Scientist: The target is a bacterial DUF3006 domain-containing protein, possibly just one domain of it: MSQAHRFIIDRHEGDVSVVEIDGHALLDLPRWLLPTGARGDDVLSVTVEAGSERTVITVARDAAATERAKAAGRRAVERLKPKDPGGDLVL

The starting binder is a 119-residue nanobody: DVQLVESGGGLVQAGGSLRLSCAASGFDIRIDYMYWGRQAPGKGREWVSGIVRKTDTTYYADSVKGRFTISRDNAKNTLYLQMNNLKPEDTALYYCARLSLLEPDYEYWGQGTQVTVSS

Modelled complex:
Amino acid sequence: MSQAHRFIIDRHEGDVSVVEIDGHALLDLPRWLLPTGARGDDVLSVTVEAGSERTVITVARDAAATERAKAAGRRAVERLKPKDPGGDLVL
Amino acid sequence: DVQLVESGGGLVQAGGSLRLSCAASGFDIRIDYMYWGRQAPGKGREWVSGIVRKTDTTYYADSVKGRFTISRDNAKNTLYLQMNNLKPEDTALYYCARLSLLEPDYEYWGQGTQVTVSS
């Protein structure tokens, strides 16, 4: 059975990476499970092909998904900022 | 699945205070942009206050700045709105909402909690 997931890297803390799983949960993973070039805010495409004797997990950086998530974040911040002069303007 | 449940509303005299809660389930409240909105009778929805993921950065509508405080308790997975010096014009149905990075056009809302401020 093949399943797809998306991880967003929150941060690396030494040998551990904190990742967001499918927009639902935060999970600590060993850093060696992730592509060596992955960094904070990267979106990773994860596919899982489970068999009776083994499971194959592919974890890959997804540059297009990363850019889409960054654009979504910028749009979300713009929606949170007040239109009035009295609001704080921060990212 | 994602669920947001607001509570803490009620009837209060002008000048009073209330604290609203938004209990989240189905996602970790730390990972998303969260905000409070309100809708008064006969009016459209009004954005009230928001909080940015990863930082303690908060935003407030001009009409509530200095009186309202948004916060979250990560251990309880709950968003709060502390409302002080309430005015009759703050009377509205208050709801919390979530904006997802992975599904940015998908907005999750609670049913809301009624706040009524009497003169």
């Amino acid at each position: 059975m093949s399943q797809a997931h998306r991880f967003i890297i929150d941060r690396h803390e030494g040998d551990v990476s904190v990742v967001e799983i499918d927009g639902h949960a935060l999970l600590d993973l060993p850093r060696w499970l992730l592509p060596t070039g992955a960094r904070g805010d990267d979106v990773l495409s994860v596919t899982v092909e489970a068999g009776s004797e083994r499971t194959v997990i592919t974890v890959a950086r997804d540059a297009a998904a990363t850019e889409r998530a960054k654009a979504a974040g910028r749009r979300a911040v713009e929606r949170l900022k007040p239109k009035d002069p009295g609001g704080d303007l921060v990212l | 699945d994602v669920q947001l449940v607001e509570s803490g509303g009620g009837l209060v005299q002008a000048g009073g205070s209330l604290r609203l809660s938004c209990a989240a389930s189905g996602f970790d409240i730390r990972i998303d942009y969260m905000y409070w909105g309100r809708q008064a009778p006969g009016k459209g929805r009004e954005w009230v206050s928001g909080i940015v993921r990863k930082t303690d950065t908060t935003y407030y509508a001009d009409s509530v700045k200095g009186r309202f405080t948004i916060s979250r308790d990560n251990a309880k997975n709950t968003l709060y709105l502390q409302m002080n010096n309430l005015k009759p014009e703050d009377t509205a149905l208050y709801y919390c909402a979530r904006l997802s990075l992975l599904e940015p056009d998908y907005e999750y809302w609670g049913q809301g909690t009624q706040v009524t401020v009497s003169s």

Numbering runs sequentially along each chain, with no antibody scheme. What does the site look like?

Colleague: Every structure and binding effect here is computed rather than measured. One side of the target's site is made of strands and a loop, mixing hydrophobic Ile8 and Leu26 with acidic Asp10, Glu20 and Asp41. The other is a helix presenting Ala72, Gly73, Ala76 and Leu80. The nanobody meets the site with all three CDR loops and some framework. Each mutant is compared with the template, meaning the best design so far.

Scientist: Does T57S leave the target bound more firmly than the starting template does?

Colleague: No, just as firmly, by prediction. Neither threonine nor serine at this CDR2 position keeps a lasting contact with the target, so the missing methyl group probably has little to do there.

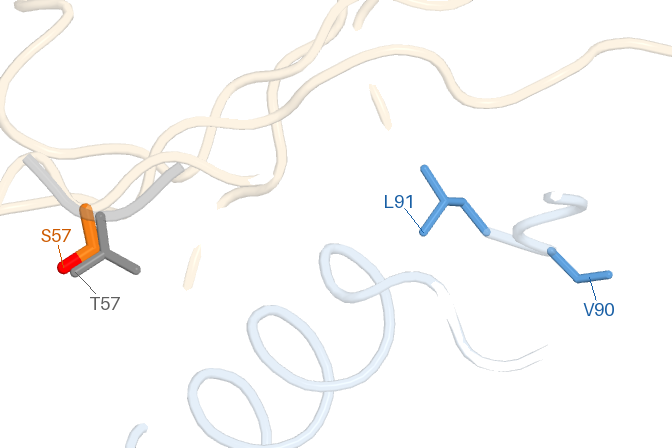
T57S near target Val90 and Leu91, with the old side chain gray, the new one orange and target residues blue. Only one of the repeated predictions is pictured each time, with dashes for its possible hydrogen bonds; some don't hold up in repeat predictions, and the text doesn't count them.

Scientist: Does the L102K mutant bind less or more avidly than the template?

Colleague: Less avidly, as modelled. Leu102 in CDR3 rests against target Arg6, Ile8 and Asp22, and its backbone hydrogen-bonds to that arginine. The mutant cannot be placed reliably, but a plausible reading is that lysine's charge suits this partly hydrophobic patch poorly, especially beside an arginine.

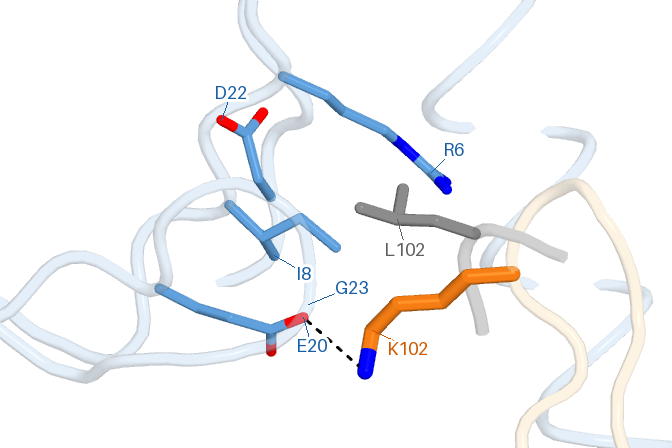
L102K with target Arg6, Ile8 and Asp22.

Scientist: Does D28Y make this a better binder?

Colleague: No, it is predicted to be no different. Asp28 in CDR1 forms a backbone-to-backbone hydrogen bond with target His24, whereas tyrosine lies against target Ala25 and Leu26. Elsewhere, binder Arg30 gains a salt bridge to target Asp10, and framework Arg45 and Trp47 reach target Leu89. The rearrangement brings no net benefit.

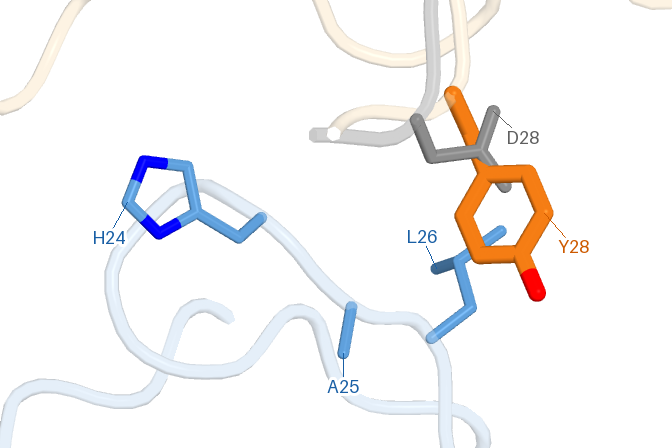
D28Y beside target His24, Ala25 and Leu26.

Scientist: What's the binding outcome of R30S?

Colleague: No meaningful shift is predicted. Arg30 in CDR1 leans on target Leu26, while the short serine finds no steady partner. The salt bridge from binder Lys54 to target Asp41 also disappears, so neither contact seems essential in this template.

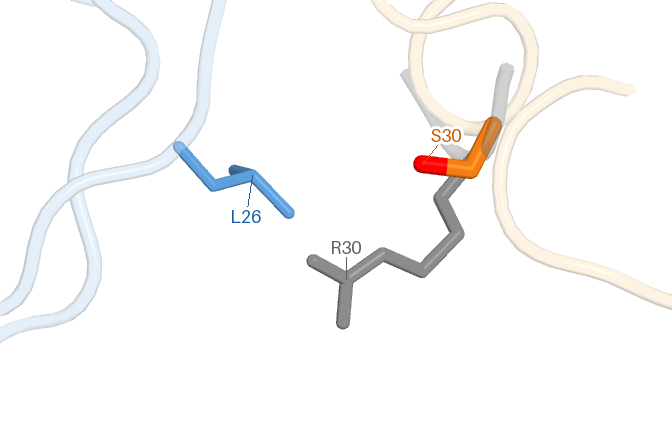
R30S next to target Leu26.

Scientist: Does Y59F weaken or strengthen the grip?

Colleague: Neither, the computed grip is essentially unchanged. Both rings at this CDR2 position lie against target Leu80 and Lys81, which suggests that the packing has no need of tyrosine's hydroxyl.

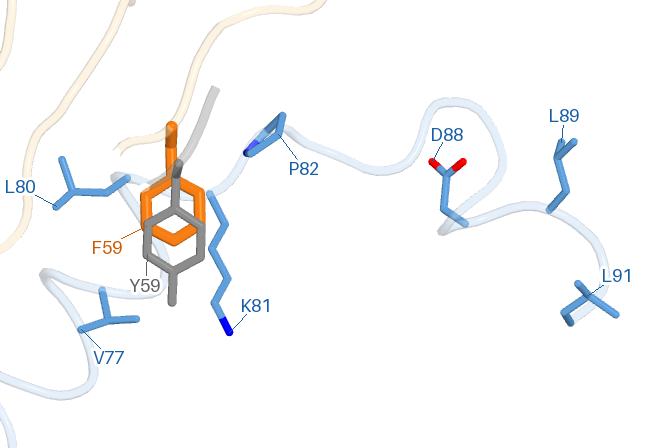
Y59F with target residues including Val77, Leu80 and Lys81.

Scientist: Do I31R, Y59H and L101H together hold the target more firmly?

Colleague: No, less firmly in the prediction. Ile31 in CDR1 nestles among target Glu20, Gly23, His24 and Leu26, and Leu101 in CDR3 spans target Ile8 and Ala72. Both become more polar, as does the binder's ring beside target Leu80. That may spoil the packing, but there is no trustworthy bound structure, and no one substitution can be blamed.

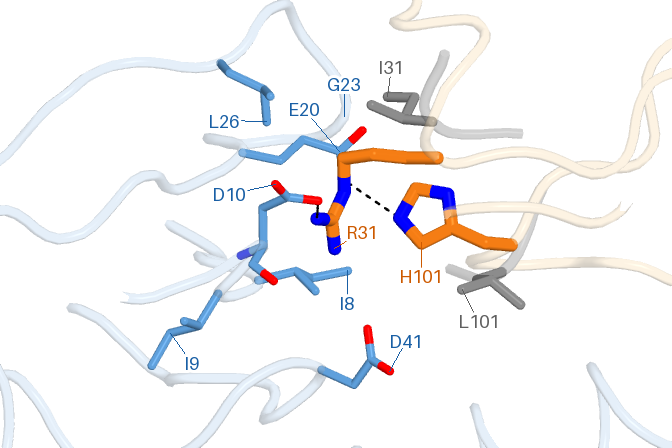
I31R and L101H among target Ile8, Glu20, Gly23 and Leu26.

Scientist: Is the V52I mutant a less or more avid binder?

Colleague: Equally avid, as computed. Val52 in CDR2 only grazes target Leu80, and the longer isoleucine settles against it. Closer contact alone is evidently not enough to replace the template.

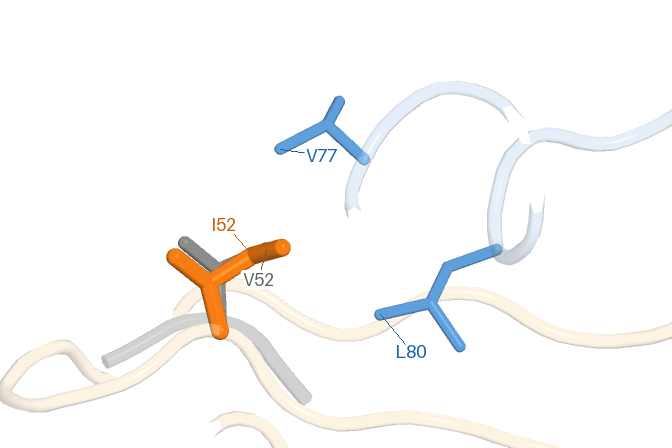
V52I near target Val77 and Leu80.

Scientist: Do R98Y, L101F and D105Q make a better binder?

Colleague: No, a worse one is predicted. All are in CDR3, where Arg98 hydrogen-bonds to the backbone of target Gly23, Leu101 fits against target Ile8 and Ala72, and Asp105 brushes target Arg75. Losing the hydrogen bond or crowding the loop with rings could be responsible, but the mutant's placement is too uncertain to tell.

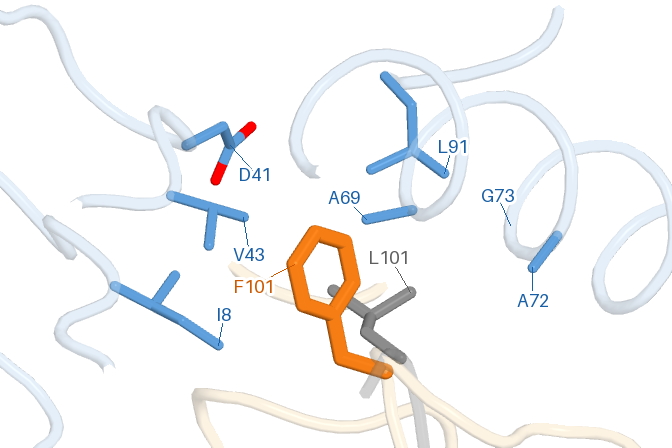
L101F with target Ile8, Val43, Ala69 and Ala72.

Scientist: What does R53G do to binding?

Colleague: It reduces predicted binding. Arg53 in CDR2 forms a salt bridge with target Glu20. No dependable arrangement emerges for the mutant, but glycine has no side chain to pair with that acid and may also loosen the loop.

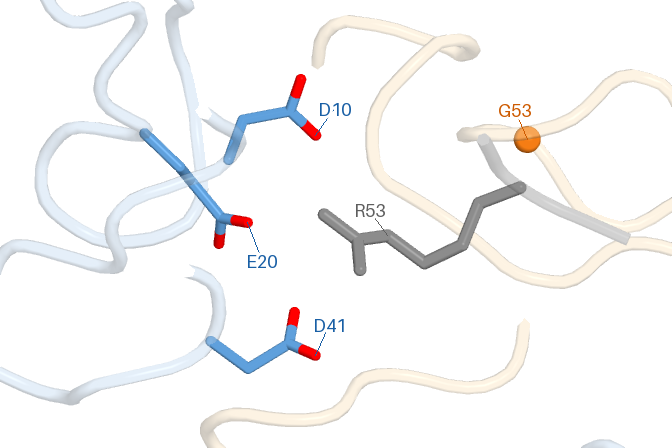
R53G facing target Asp10, Glu20 and Asp41.

Scientist: Is the grip weaker or stronger with Y33R?

Colleague: Neither, it is modelled as about the same. Tyr33 in CDR1 covers target Gly73, Ala76 and Leu80, and arginine keeps only the glycine contact. Meanwhile binder Trp47 reaches target Leu89, and binder Arg53 adds a salt bridge to target Asp10, which may compensate.

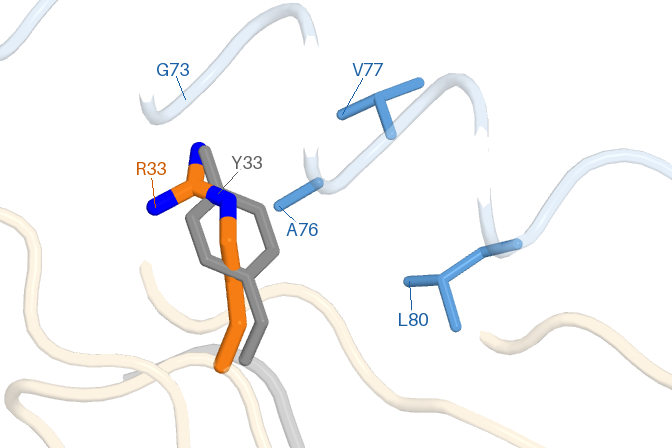
Y33R alongside target Gly73, Ala76, Val77 and Leu80.

Scientist: Does G50R leave the target more firmly bound?

Colleague: No, less firmly, according to the prediction. Gly50 in CDR2 is just within reach of target Leu80. Where the arginine would go is unresolved, but it is probably too long and too charged for the space beside that leucine.

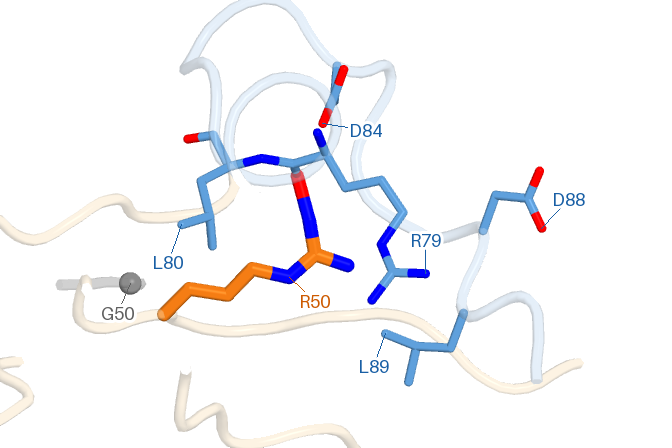
G50R near target Arg79, Leu80 and Asp84.

Scientist: With F27S, D28L and Y35S, does the nanobody bind less or more avidly?

Colleague: Less avidly, by computation. In CDR1, Phe27 and the backbone of Asp28 hold target His24, while Tyr35 meets target Leu80. The mutant has no convincing binding position. Stripping away the rings could cost packing on both sides of the site, though the substitutions cannot be separated.

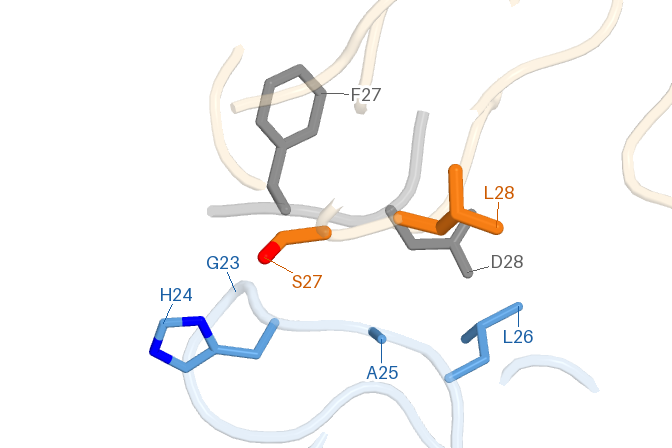
D28L and F27S beside target Gly23, His24, Ala25 and Leu26.

Scientist: Is the binder better with I31R, T57F and L102Y?

Colleague: No, it is predicted to be worse. Binder Ile31 and Leu102 both fit against the strand side of the site, whereas Thr57 has no regular partner. Larger, more polar replacements for the first two may fit badly, but without a reliable complex that remains a guess.

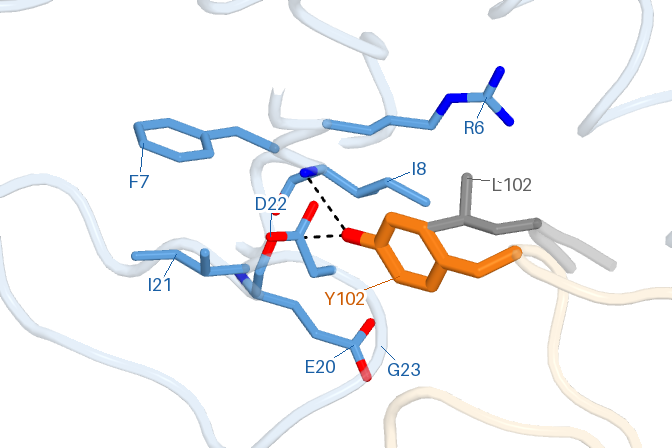
L102Y with target Arg6, Ile8, Glu20 and Asp22.

Scientist: What's the outcome of D28R, Y33S and L102D?

Colleague: A reduction in modelled binding. Serine removes the binder's ring from the target helix, and aspartate puts a negative charge where leucine meets target Ile8 and Asp22. Either could hurt, as could arginine near target His24. The mutant's contacts are too uncertain to decide, and the starting design remains the template.

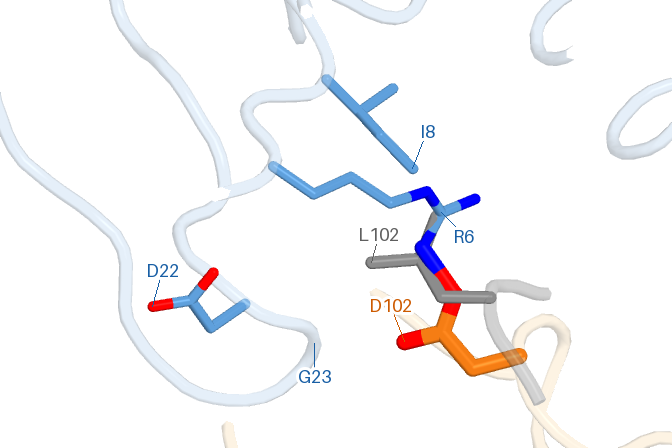
L102D among target Arg6, Ile8, Asp22 and Gly23.

Scientist: Does S100N weaken or strengthen the grip?

Colleague: It greatly strengthens the predicted grip, and this mutant becomes the template. Ser100 in CDR3 has no stable target contact, and asparagine only skims target Gly23, which hardly explains so large a gain. Elsewhere, binder Tyr35 now presses on target Ala76 and hydrogen-bonds to its backbone, and framework Trp47 meets target Arg79. Asparagine may act indirectly, shaping CDR3 so that the nanobody sits better on the helix.

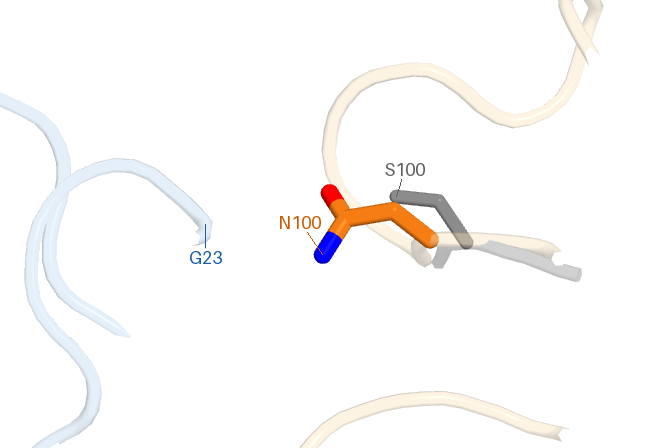
S100N next to target Gly23.

Scientist: Do R30Y, G50V and K54R hold the target more firmly than this new template does?

Colleague: Yes, more firmly, as predicted. Binder Tyr30 keeps the contact with target Leu26, and Val50 rests on target Leu80, which glycine scarcely reaches. A compact hydrophobic side chain plausibly fits there where arginine does not.

In this template, Lys54 in CDR2 forms salt bridges with target Asp10 and Glu20. Arginine's broad guanidinium group keeps those, adds target Asp41 and hydrogen-bonds to the backbone of target Ile9. The credit cannot be divided, and all three substitutions join S100N in the template.

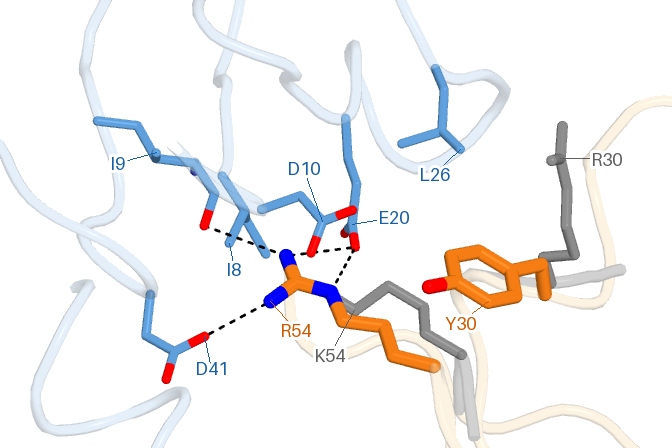
K54R and R30Y with target Ile9, Asp10, Glu20, Leu26 and Asp41.

Scientist: Do Y33H, Y35L and L101T make it a better binder?

Colleague: No, a far worse one by prediction. Histidine at binder position 33 keeps target Gly73 and Ala76 but loses Val77. Leucine at 35 loses the hydrogen bond to target Ala76 and the packing against Leu80. Threonine at 101 trades target Ala72 for Ile8, and binder Phe27 leaves target His24. New helix contacts from binder Leu99, Pro104 and Glu107 do not make up the difference. The smaller side chains probably cover the helix less well.

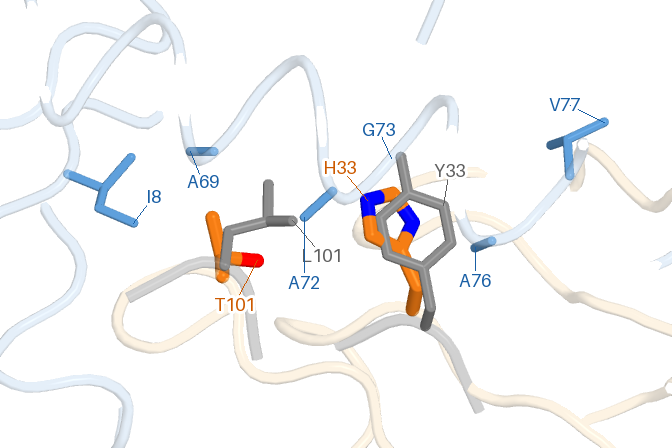
L101T and Y33H near target Ile8, Ala69, Ala72, Gly73, Ala76 and Val77.

Scientist: What happens to binding with D28T, Y33D and R54K?

Colleague: A large reduction is computed. Binder Thr28 keeps the backbone bond to target His24 and adds a further hydrogen bond there, although binder Phe27 loses its hold on that histidine. Aspartate at 33 hardly reaches the helix that tyrosine covers, and lysine at 54 gives up target Ile9 and Asp41. A short, charged side chain facing a nonpolar surface looks costly, but its share is not isolated.

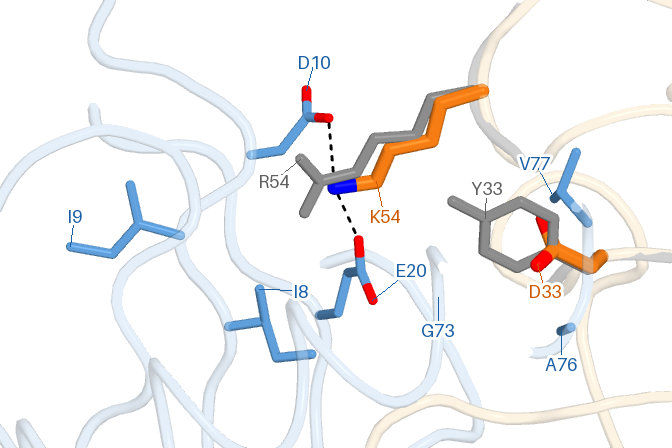
R54K and Y33D with target Ile9, Asp10, Glu20, Gly73 and Ala76.

Scientist: Do Y33A, Y35K and Y59F weaken or strengthen the grip?

Colleague: They weaken it sharply, as modelled. These binder tyrosines together cover the target from Gly73 to Lys81, and the mutant finds no credible bound position. Since Y59F alone is neutral in the starting design, suspicion falls on the loss of the rings at 33 and 35 and the added charge.

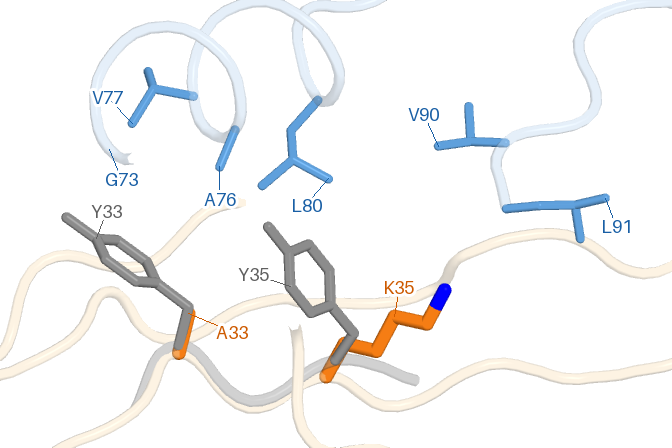
Y35K and Y33A alongside target Gly73, Ala76, Val77 and Leu80.

Scientist: Which design is best overall?

Colleague: The one carrying R30Y, G50V, K54R and S100N. It is predicted to bind far better than the start, with moderate confidence in its interface. Its sequence is: DVQLVESGGGLVQAGGSLRLSCAASGFDIYIDYMYWGRQAPGKGREWVSVIVRRTDTTYYADSVKGRFTISRDNAKNTLYLQMNNLKPEDTALYYCARLNLLEPDYEYWGQGTQVTVSS

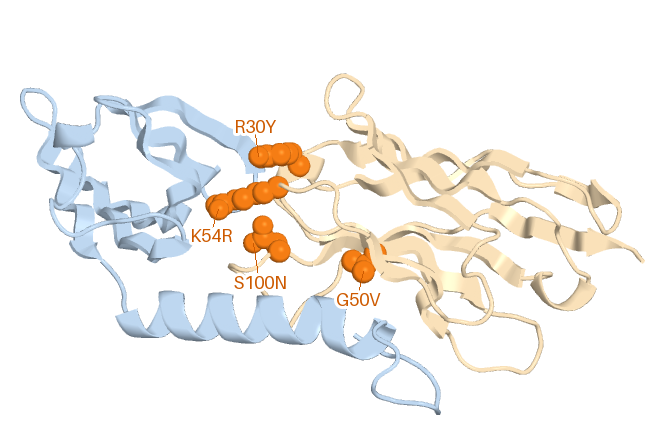
The whole final complex, with the target pale blue, the binder pale orange and side chains that differ from the start as orange spheres.

Scientist: So what does this target want from a binder?

Colleague: The predictions favor positive charge facing target Asp10, Glu20 and Asp41, supplied by arginines at binder positions 53 and 54. Along the strands and loop, they favor hydrophobic binder residues such as Phe27, Ile31 and Leu102, with backbone hydrogen bonds to target Arg6 and His24. On the helix, the favored design places rings at binder positions 33, 35 and 59, valine at 50 and leucine at 101, although much of that evidence comes from combined substitutions. Asparagine at 100 gives the clearest single gain despite making little contact.

Binder positions 28, 30, 52 and 57 each tolerate a substitution in the starting design, as do 33 and 59. The predictions disfavor lysine at 102, arginine at 50 and glycine at 53 and, less certainly, charge at 31, polar residues at 101 and smaller replacements for the tyrosines at 33 and 35.